The binder covered a patch of loops on a BON domain-containing protein from Ferrovum sp., a surface where aromatic rings lay among charged side chains, next to a tail rich in glycine and basic residues. Every structure and outcome here was predicted computationally, and none was tested by experiment.

Target sequence: MHILKKTARMSLWFVMAVLIASCATRPPRTATELESDQQLEDAVTKQLARDPNLYARHIDVNAYRGVVTLSGFVFETTEPFEAAQVAARVPGVVSVSNQIQLEIMGRGGKR

Starting binder: SKEKLKEIMREVVEYYKKIKKHGKEKSDEYFYDKGYRFAYFLIRRNGLDEDEEILEKVDDYFDIARENKEDLTDESVEEYF

Predicted complex (target, then binder):
């Protein structure tokens, strides 16, 4: 009775420790990775701003280990795809996660 | 407020300039209409869409630009608003 209870408690703690360790599936970024991601964010932001086909003021750029996430909003149906293409062409970008929302401007006027 | 409206209209001119560089085969009315819709979008987003004086001033700005066949510019915003 006591031996089974001790082994059961030990197994529960071991399982708990394993589950906690498994929740950390990705180690923190290294200083080099963080710096590279910041450089990618800057480069992508610059290229989006220079693109004549984009109004990039409301596009947010985030990079994580070379994966660039584009978020925020645009106003033309072609802009989400254009923004992703611009980002994908920047050297060092591994892939692009396109989370840009299309905002509908609606009609002008007092209606 | 006047200051917020002027800031909105500066962004409208920025947008107008950008789309005009891209869409040089579009009519002048296309760009005025896009700018007008964008102005009202920003006005609604900033909670100014129930101010009749603001709406009338914006409407008049675009009407004057259309009548005179003039580009929207930063200078025209600073002078008008």
């Amino acid at each position: 009775m006591h031996i089974l209870k001790k082994t059961a408690r030990m197994s529960l703690w071991f399982v708990m420790a394993v589950l906690i360790a498994s929740c950390a599936t990705r180690p923190p970024r290294t200083a080099t990775e963080l710096e590279s991601d910041q450089q990618l964010e800057d480069a992508v932001t610059k290229q989006l701003a220079r693109d004549p086909n984009l109004y990039a003021r409301h596009i947010d750029v985030n990079a994580y280990r070379g994966v660039v996430t584009l978020s925020g909003f645009v106003f033309e149906t072609t802009e989400p795809f254009e923004a992703a293409q611009v980002a994908a062409r920047v050297p060092g970008v591994v892939s692009v996660s396109n989370q840009i929302q299309l905002e509908i401007m609606g009609r002008g006027g007092k209606r | 407020s006047k200051e917020k409206l002027k800031e909105i209209m500066r962004e409208v001119v920025e947008y107008y300039k950008k789309i005009k560089k891209h869409g040089k085969e579009k009519s002048d009315e296309y760009f005025y209409d896009k700018g007008y819709r964008f102005a009202y979008f920003l006005i609604r987003r900033n909670g100014l869409d129930e101010d009749e004086e603001i709406l009338e001033k914006v409407d008049d700005y675009f009407d004057i630009a259309r009548e005179n066949k003039e580009d929207l510019t930063d200078e025209s915003v600073e002078e008008y608003f």

The binder had 81 residues. Its first helix met the target's loop from Pro52 to His58, its second ran past Phe73 and Phe75 toward the tail, and its third reached Lys110. Each mutant was made from the best design so far, the incumbent, and compared with it. All changes were to the binder.

## Mutant 1: Tyr15Ile

Tyr15Ile, in the first helix, sharply decreased predicted affinity. The tyrosine had rested against the target's Tyr55, and with isoleucine the complex could not be modelled confidently. A short, branched side chain may have been a poor substitute for a flat ring.

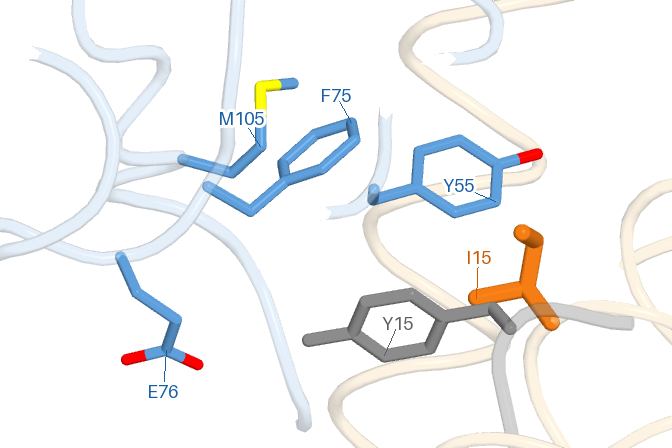
Tyr15Ile near the target's Tyr55 and Phe75, with the old side chain in gray, the new one in orange and target residues in blue. Dashes in these pictures mark polar contacts in a single prediction; a bond that most other predictions lack is treated as absent in the text.

## Mutant 2: His22Thr, Arg44Trp, Leu55Tyr

With His22Thr, Arg44Trp and Leu55Tyr, one in each helix, predicted affinity decreased greatly. His22 had hydrogen-bonded to the target's Asn53 and Arg44 to the backbone of its Arg107, while Leu55 had leaned on its Lys110. No reliable arrangement emerged, and the changes could not be judged separately.

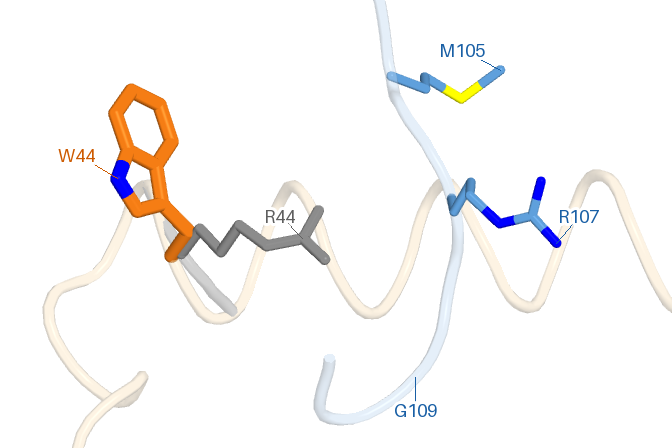
Arg44Trp near the target's Met105, Arg107 and Gly109, overlaid on the incumbent's pose.

## Mutant 3: Leu55Lys

A large decrease in predicted affinity followed Leu55Lys in the third helix. Unlike leucine, the lysine made no lasting contact with the target's Lys110, perhaps because like charges repel. The binder's Arg44 also lost its hydrogen bond to the tail.

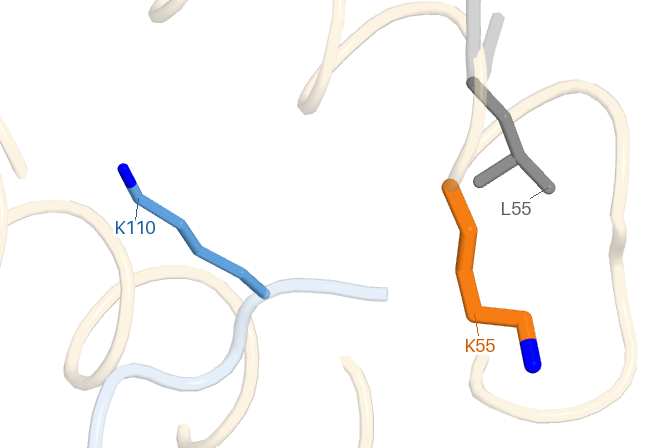
Leu55Lys beside the target's Lys110.

## Mutant 4: Glu14Asp, Lys34Glu, Arg44Glu

Glu14Asp, Lys34Glu and Arg44Glu together decreased predicted affinity. The shorter Asp14 kept the salt bridge to the target's Arg57 but no longer reached its Tyr55. In the second helix, reversing the charges cost position 34 its salt bridge to the target's Glu76 and position 44 its hold on the tail. Any of these losses could have mattered.

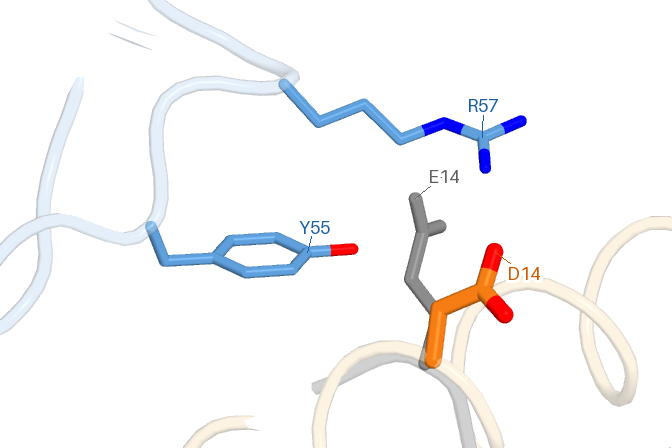
Glu14Asp beside the target's Tyr55 and Arg57.

## Mutant 5: Tyr15Met, Arg37Phe, Phe38Tyr, Arg44Met

Predicted affinity decreased steeply with Tyr15Met, Arg37Phe, Phe38Tyr and Arg44Met. Both arginines had touched the target's Arg107, and Phe38 had nestled against its Tyr55, Phe75 and Met105. The mutant's placement was too uncertain to show which change did the harm.

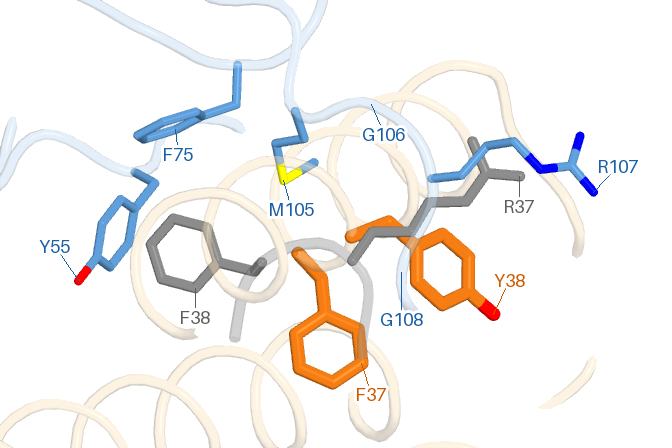
Phe38Tyr and Arg37Phe near the target's Tyr55, Phe75 and Arg107, overlaid on the incumbent's pose.

## Mutant 6: Phe41Tyr

Phe41Tyr added only a hydroxyl to the second helix, and predicted affinity decreased sharply. The ring stayed against the target's Phe75 and Glu103 but left Met105, and the binder's Arg44 lost its backbone hydrogen bond. The extra polar group may have fitted badly among these neighbors.

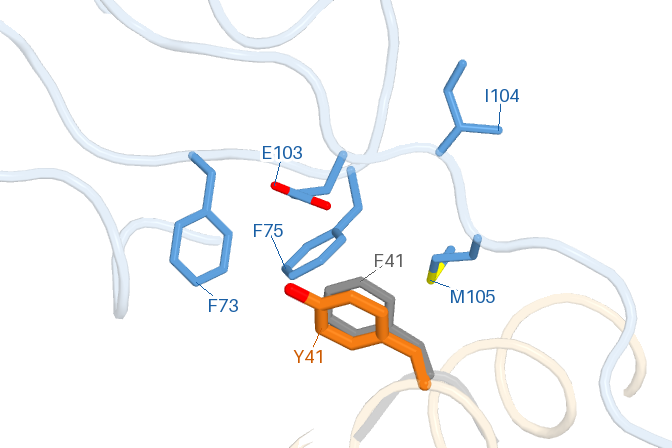
Phe41Tyr among the target's Phe75, Glu103 and Met105.

## Mutant 7: Tyr15Val

For Tyr15Val, the decrease in predicted affinity was large. As with isoleucine, no dependable complex was found, which strengthened the inference that the target's Tyr55 needed the broad face of the binder's tyrosine beside it.

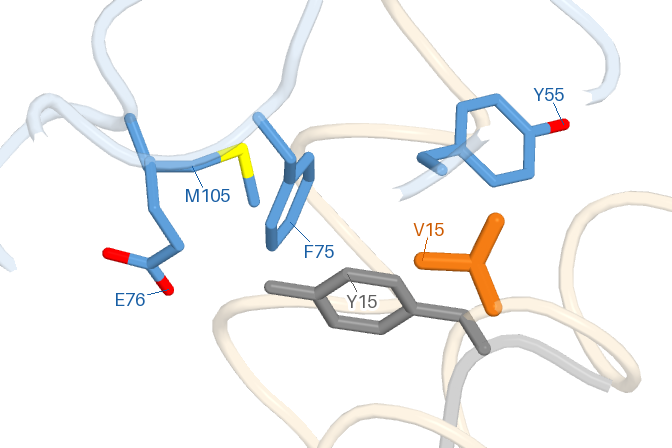
Tyr15Val near the target's Tyr55, Phe75 and Glu76.

## Mutant 8: Glu11Leu, Phe38Leu, Phe41Gln

Combining Glu11Leu, Phe38Leu and Phe41Gln greatly decreased predicted affinity. Glu11 had hydrogen-bonded to the target's Tyr55 and His58 and paired with its Arg57, none of which a leucine side chain can do. Both rings facing the target's Phe75 went too, and the binder had no convincing position.

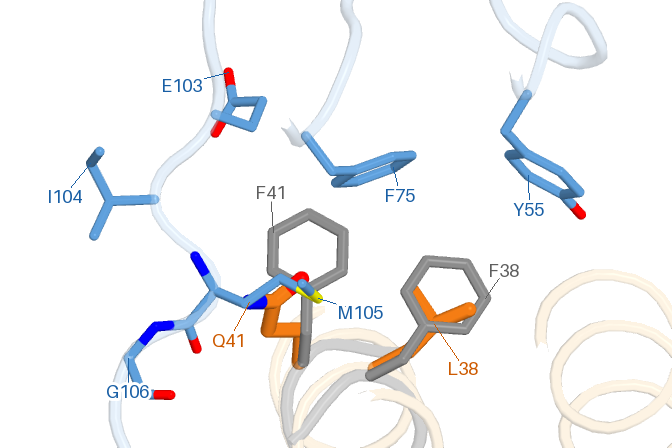
Phe41Gln and Phe38Leu near the target's Phe75 and Met105, overlaid on the incumbent's pose.

## Mutant 9: Tyr40Thr

Tyr40Thr, in the second helix, brought a steep decrease in predicted affinity. The tyrosine had lain along the target's Gly108 and Gly109, and without it the docking became uncertain. Glycines leave the backbone exposed, and a ring probably covered it better than a small threonine could.

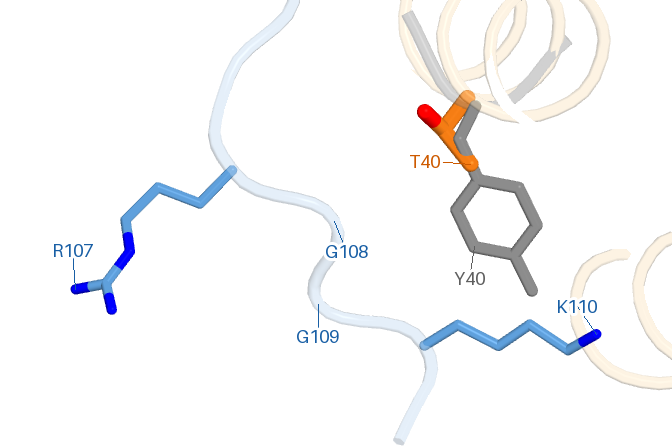
Tyr40Thr beside the target's tail, from Arg107 to Lys110.

## Mutant 10: Glu11Gly, His22Tyr, Leu55Arg

Glu11Gly, His22Tyr and Leu55Arg decreased predicted affinity by a wide margin. Glycine removed the acid that had engaged the target's Arg57, tyrosine added bulk where histidine had met its Pro52, and arginine put a positive charge where leucine had met its Lys110. Without a trustworthy complex, each remained only a possible cause.

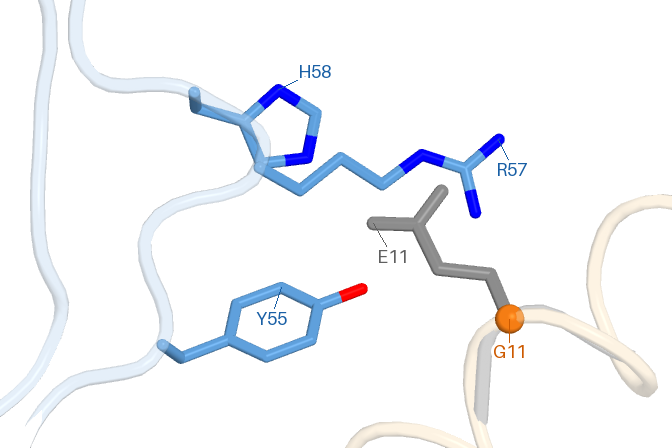
Glu11Gly near the target's Tyr55, Arg57 and His58, overlaid on the incumbent's pose.

## Mutant 11: Tyr40Phe, Phe41Asp, Leu55Met

Under Tyr40Phe, Phe41Asp and Leu55Met, predicted affinity decreased heavily. No clear binding mode remained. The changes at 40 and 55 were chemically mild, whereas Asp41 replaced a ring that had touched the target's Phe75 and Glu103. Repulsion from that glutamate was plausible but not isolated.

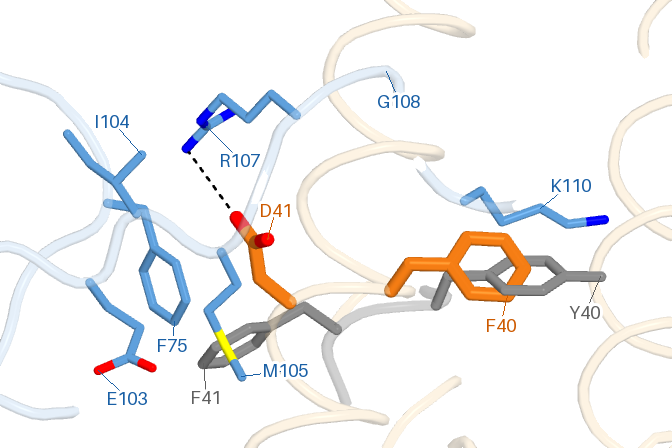
Phe41Asp and Tyr40Phe near the target's Phe75, Glu103 and Gly108.

## Mutant 12: Phe41Gln

On its own, Phe41Gln decreased predicted affinity. Glutamine kept contact with the target's Phe75 and hydrogen-bonded to Glu103, but lost Met105. The new bond apparently did not make up for the lost nonpolar surface.

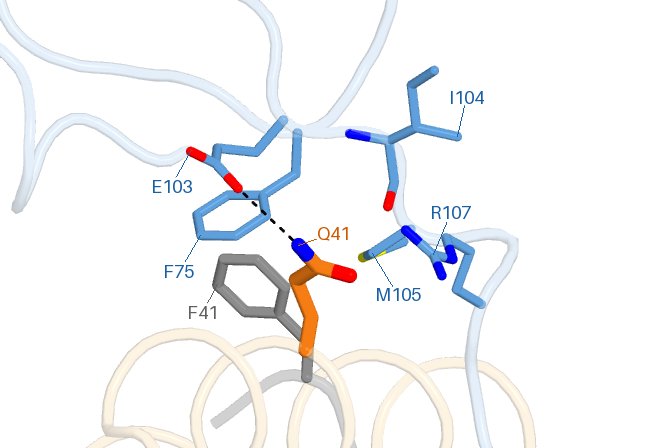
Phe41Gln among the target's Phe75, Glu103 and Met105.

## Mutant 13: His22Asn

His22Asn, in the first helix, increased predicted affinity. Histidine had pressed against the target's Pro52 and Asn53 and hydrogen-bonded to the latter, while asparagine only brushed them, so the contacts did not explain the gain. This mutant became the incumbent.

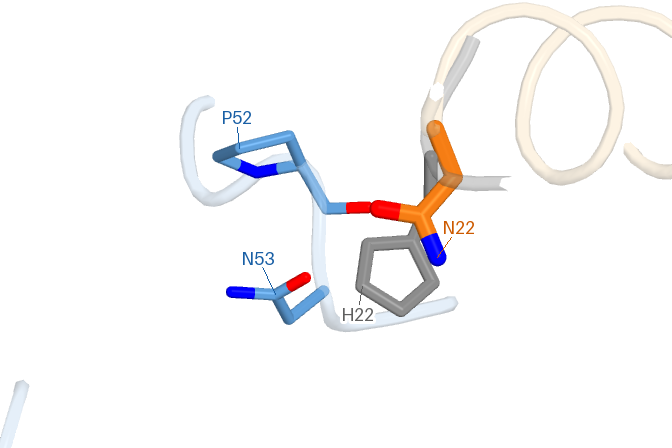
His22Asn beside the target's Pro52 and Asn53.

## Mutant 14: Tyr36Asp, Phe38Ser, Phe41Ala

Tyr36Asp, Phe38Ser and Phe41Ala took three rings off the second helix, and predicted affinity decreased. Asp36 traded contact with the target's Gly108 and Gly109 for a salt bridge to Arg107. Ser38 and Ala41 both still reached the target's Phe75 but lost Met105. The binder shifted, and its Lys18 lost a hydrogen bond to the backbone of the target's Ala49. The changes were not kept.

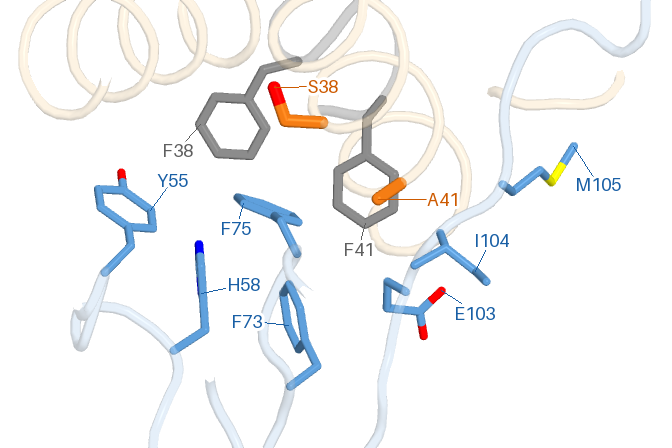
Phe41Ala and Phe38Ser near the target's Tyr55, Phe73, Phe75 and Met105.

## Mutant 15: Tyr15His, Phe38Trp, Phe41Met

Predicted affinity decreased greatly with Tyr15His, Phe38Trp and Phe41Met. His15 and Trp38 still touched the target's Tyr55 but lost its Met105, and Met41 lost its Phe73. The binder moved, pulling its Glu14 and Lys18 away from Tyr55, which may have weakened the first helix's grip.

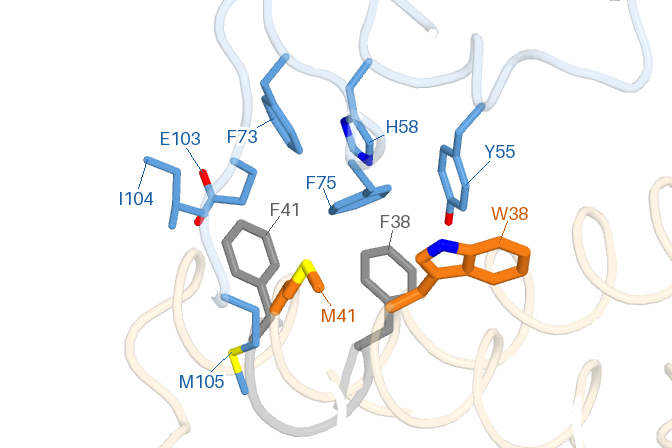
Phe41Met and Phe38Trp near the target's Tyr55, Phe73 and Phe75.

## Mutant 16: Lys18Phe, Gly23Lys, Phe41Ala

With Lys18Phe, Gly23Lys and Phe41Ala, predicted affinity increased. In the first helix, Phe18 gave up lysine's hydrogen bonds to the target's backbone and settled against Pro52, Leu54 and Tyr55, a nonpolar surface suited to a ring. Lys23, in the following loop, just grazed the target's Glu76.

Ala41 lost the target's Phe73 and Met105, but the binder's Arg44 and Arg45 gained salt bridges to Glu103, perhaps using the space vacated by the ring. The binder's Tyr36 also loosened from the tail. No change could be credited alone, and all three entered the incumbent.

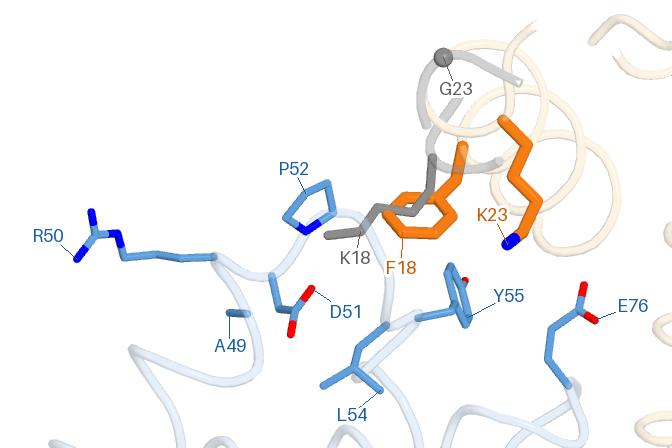
Lys18Phe and Gly23Lys near the target's Pro52, Leu54, Tyr55 and Glu76.

## Mutant 17: Lys17Glu, Tyr36Asp, Phe38Ser, Arg66Thr

An increase in predicted affinity came with Lys17Glu, Tyr36Asp, Phe38Ser and Arg66Thr. Where Tyr36 had only skimmed the tail, Asp36 formed a salt bridge with the target's Arg107, which the binder's Asp59 now engaged too. Ser38 let go of the target's Tyr55 but kept Phe75, and the binder's Leu42 joined it there. Positions 17 and 66 had no stable target contact before or after, though the changes made the binder less positive. All four were carried forward.

Asp36, Ser38 and Ala41 had also appeared together in mutant 14, so their value seemed to depend on the rest of the binder, possibly on Phe18 securing the first helix.

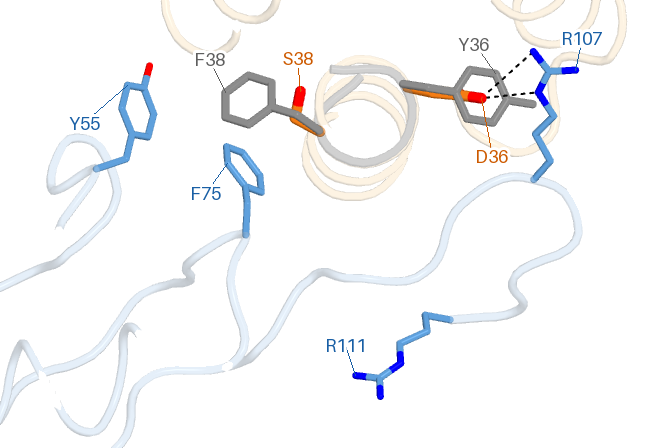
Tyr36Asp and Phe38Ser near the target's Tyr55, Phe75 and Arg107.

## Mutant 18: Phe18Tyr, Leu42Gln, Phe62Tyr

Phe18Tyr, Leu42Gln and Phe62Tyr sharply decreased predicted affinity. Tyr18 left the target's Pro52, Leu54 and Tyr55 and only grazed Ala49. Gln42 kept the target's His58 but lost Phe73 and Phe75, and Tyr62 lost a faint contact with Arg107. The binder shifted, breaking its Glu11 hydrogen bonds. Polar groups on nonpolar contact surfaces were a likely cause.

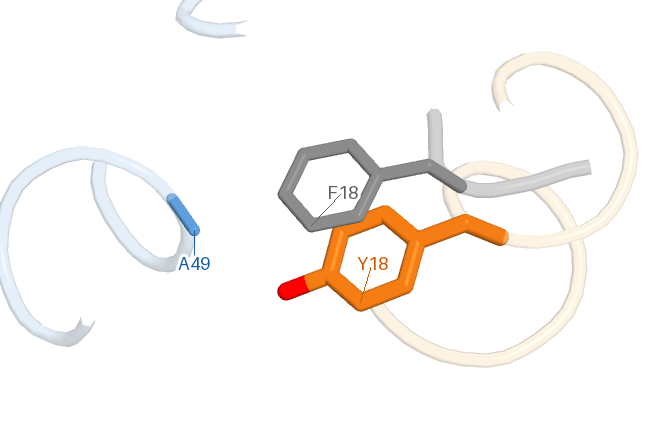
Phe18Tyr near the target's Ala49, with the incumbent overlaid on the new pose.

## The resulting design

Mutant 17 was the best overall, with a confidently modelled interface and a large increase in predicted affinity over the start. It carried Lys17Glu, Lys18Phe, His22Asn, Gly23Lys, Tyr36Asp, Phe38Ser, Phe41Ala and Arg66Thr.

Final binder: SKEKLKEIMREVVEYYEFIKKNKKEKSDEYFYDKGDRSAYALIRRNGLDEDEEILEKVDDYFDIATENKEDLTDESVEEYF

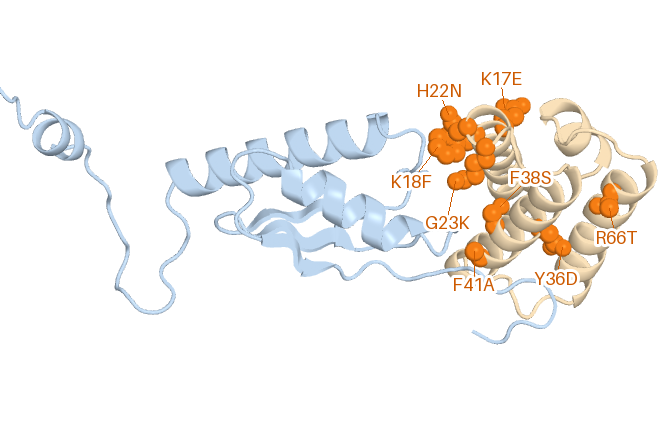
The whole final complex, with the target in pale blue, the binder in pale orange and side chains that differ from the start as orange spheres.

## What this target wants

The predictions favored a first helix wrapped around the target's Tyr55. Glutamates at binder positions 11 and 14 hydrogen-bonded to it and paired with the target's Arg57, while Tyr15 and Phe18 supplied rings. Asparagine was preferred to histidine at 22.

At the target's Phe73 and Phe75, the favored design placed a nonpolar Leu42, with small residues at 38 and 41 beside Phe75, though that pair succeeded only alongside other changes. Complementary charges surrounded this center: the binder's Lys34 met Glu76, its Arg44 and Arg45 met Glu103, and its Asp36, Asp59 and Asp63 gathered around Arg107. The binder's Tyr40 covered the tail at Gly106 and Arg107.

Single changes argued against isoleucine or valine at binder position 15, threonine at 40, tyrosine or glutamine at 41, and lysine at 55. Less certainly, since they came in groups, the predictions also disfavored removing the acid at 11, reversing the charges at 34 and 44, and adding polar groups at 18 and 42.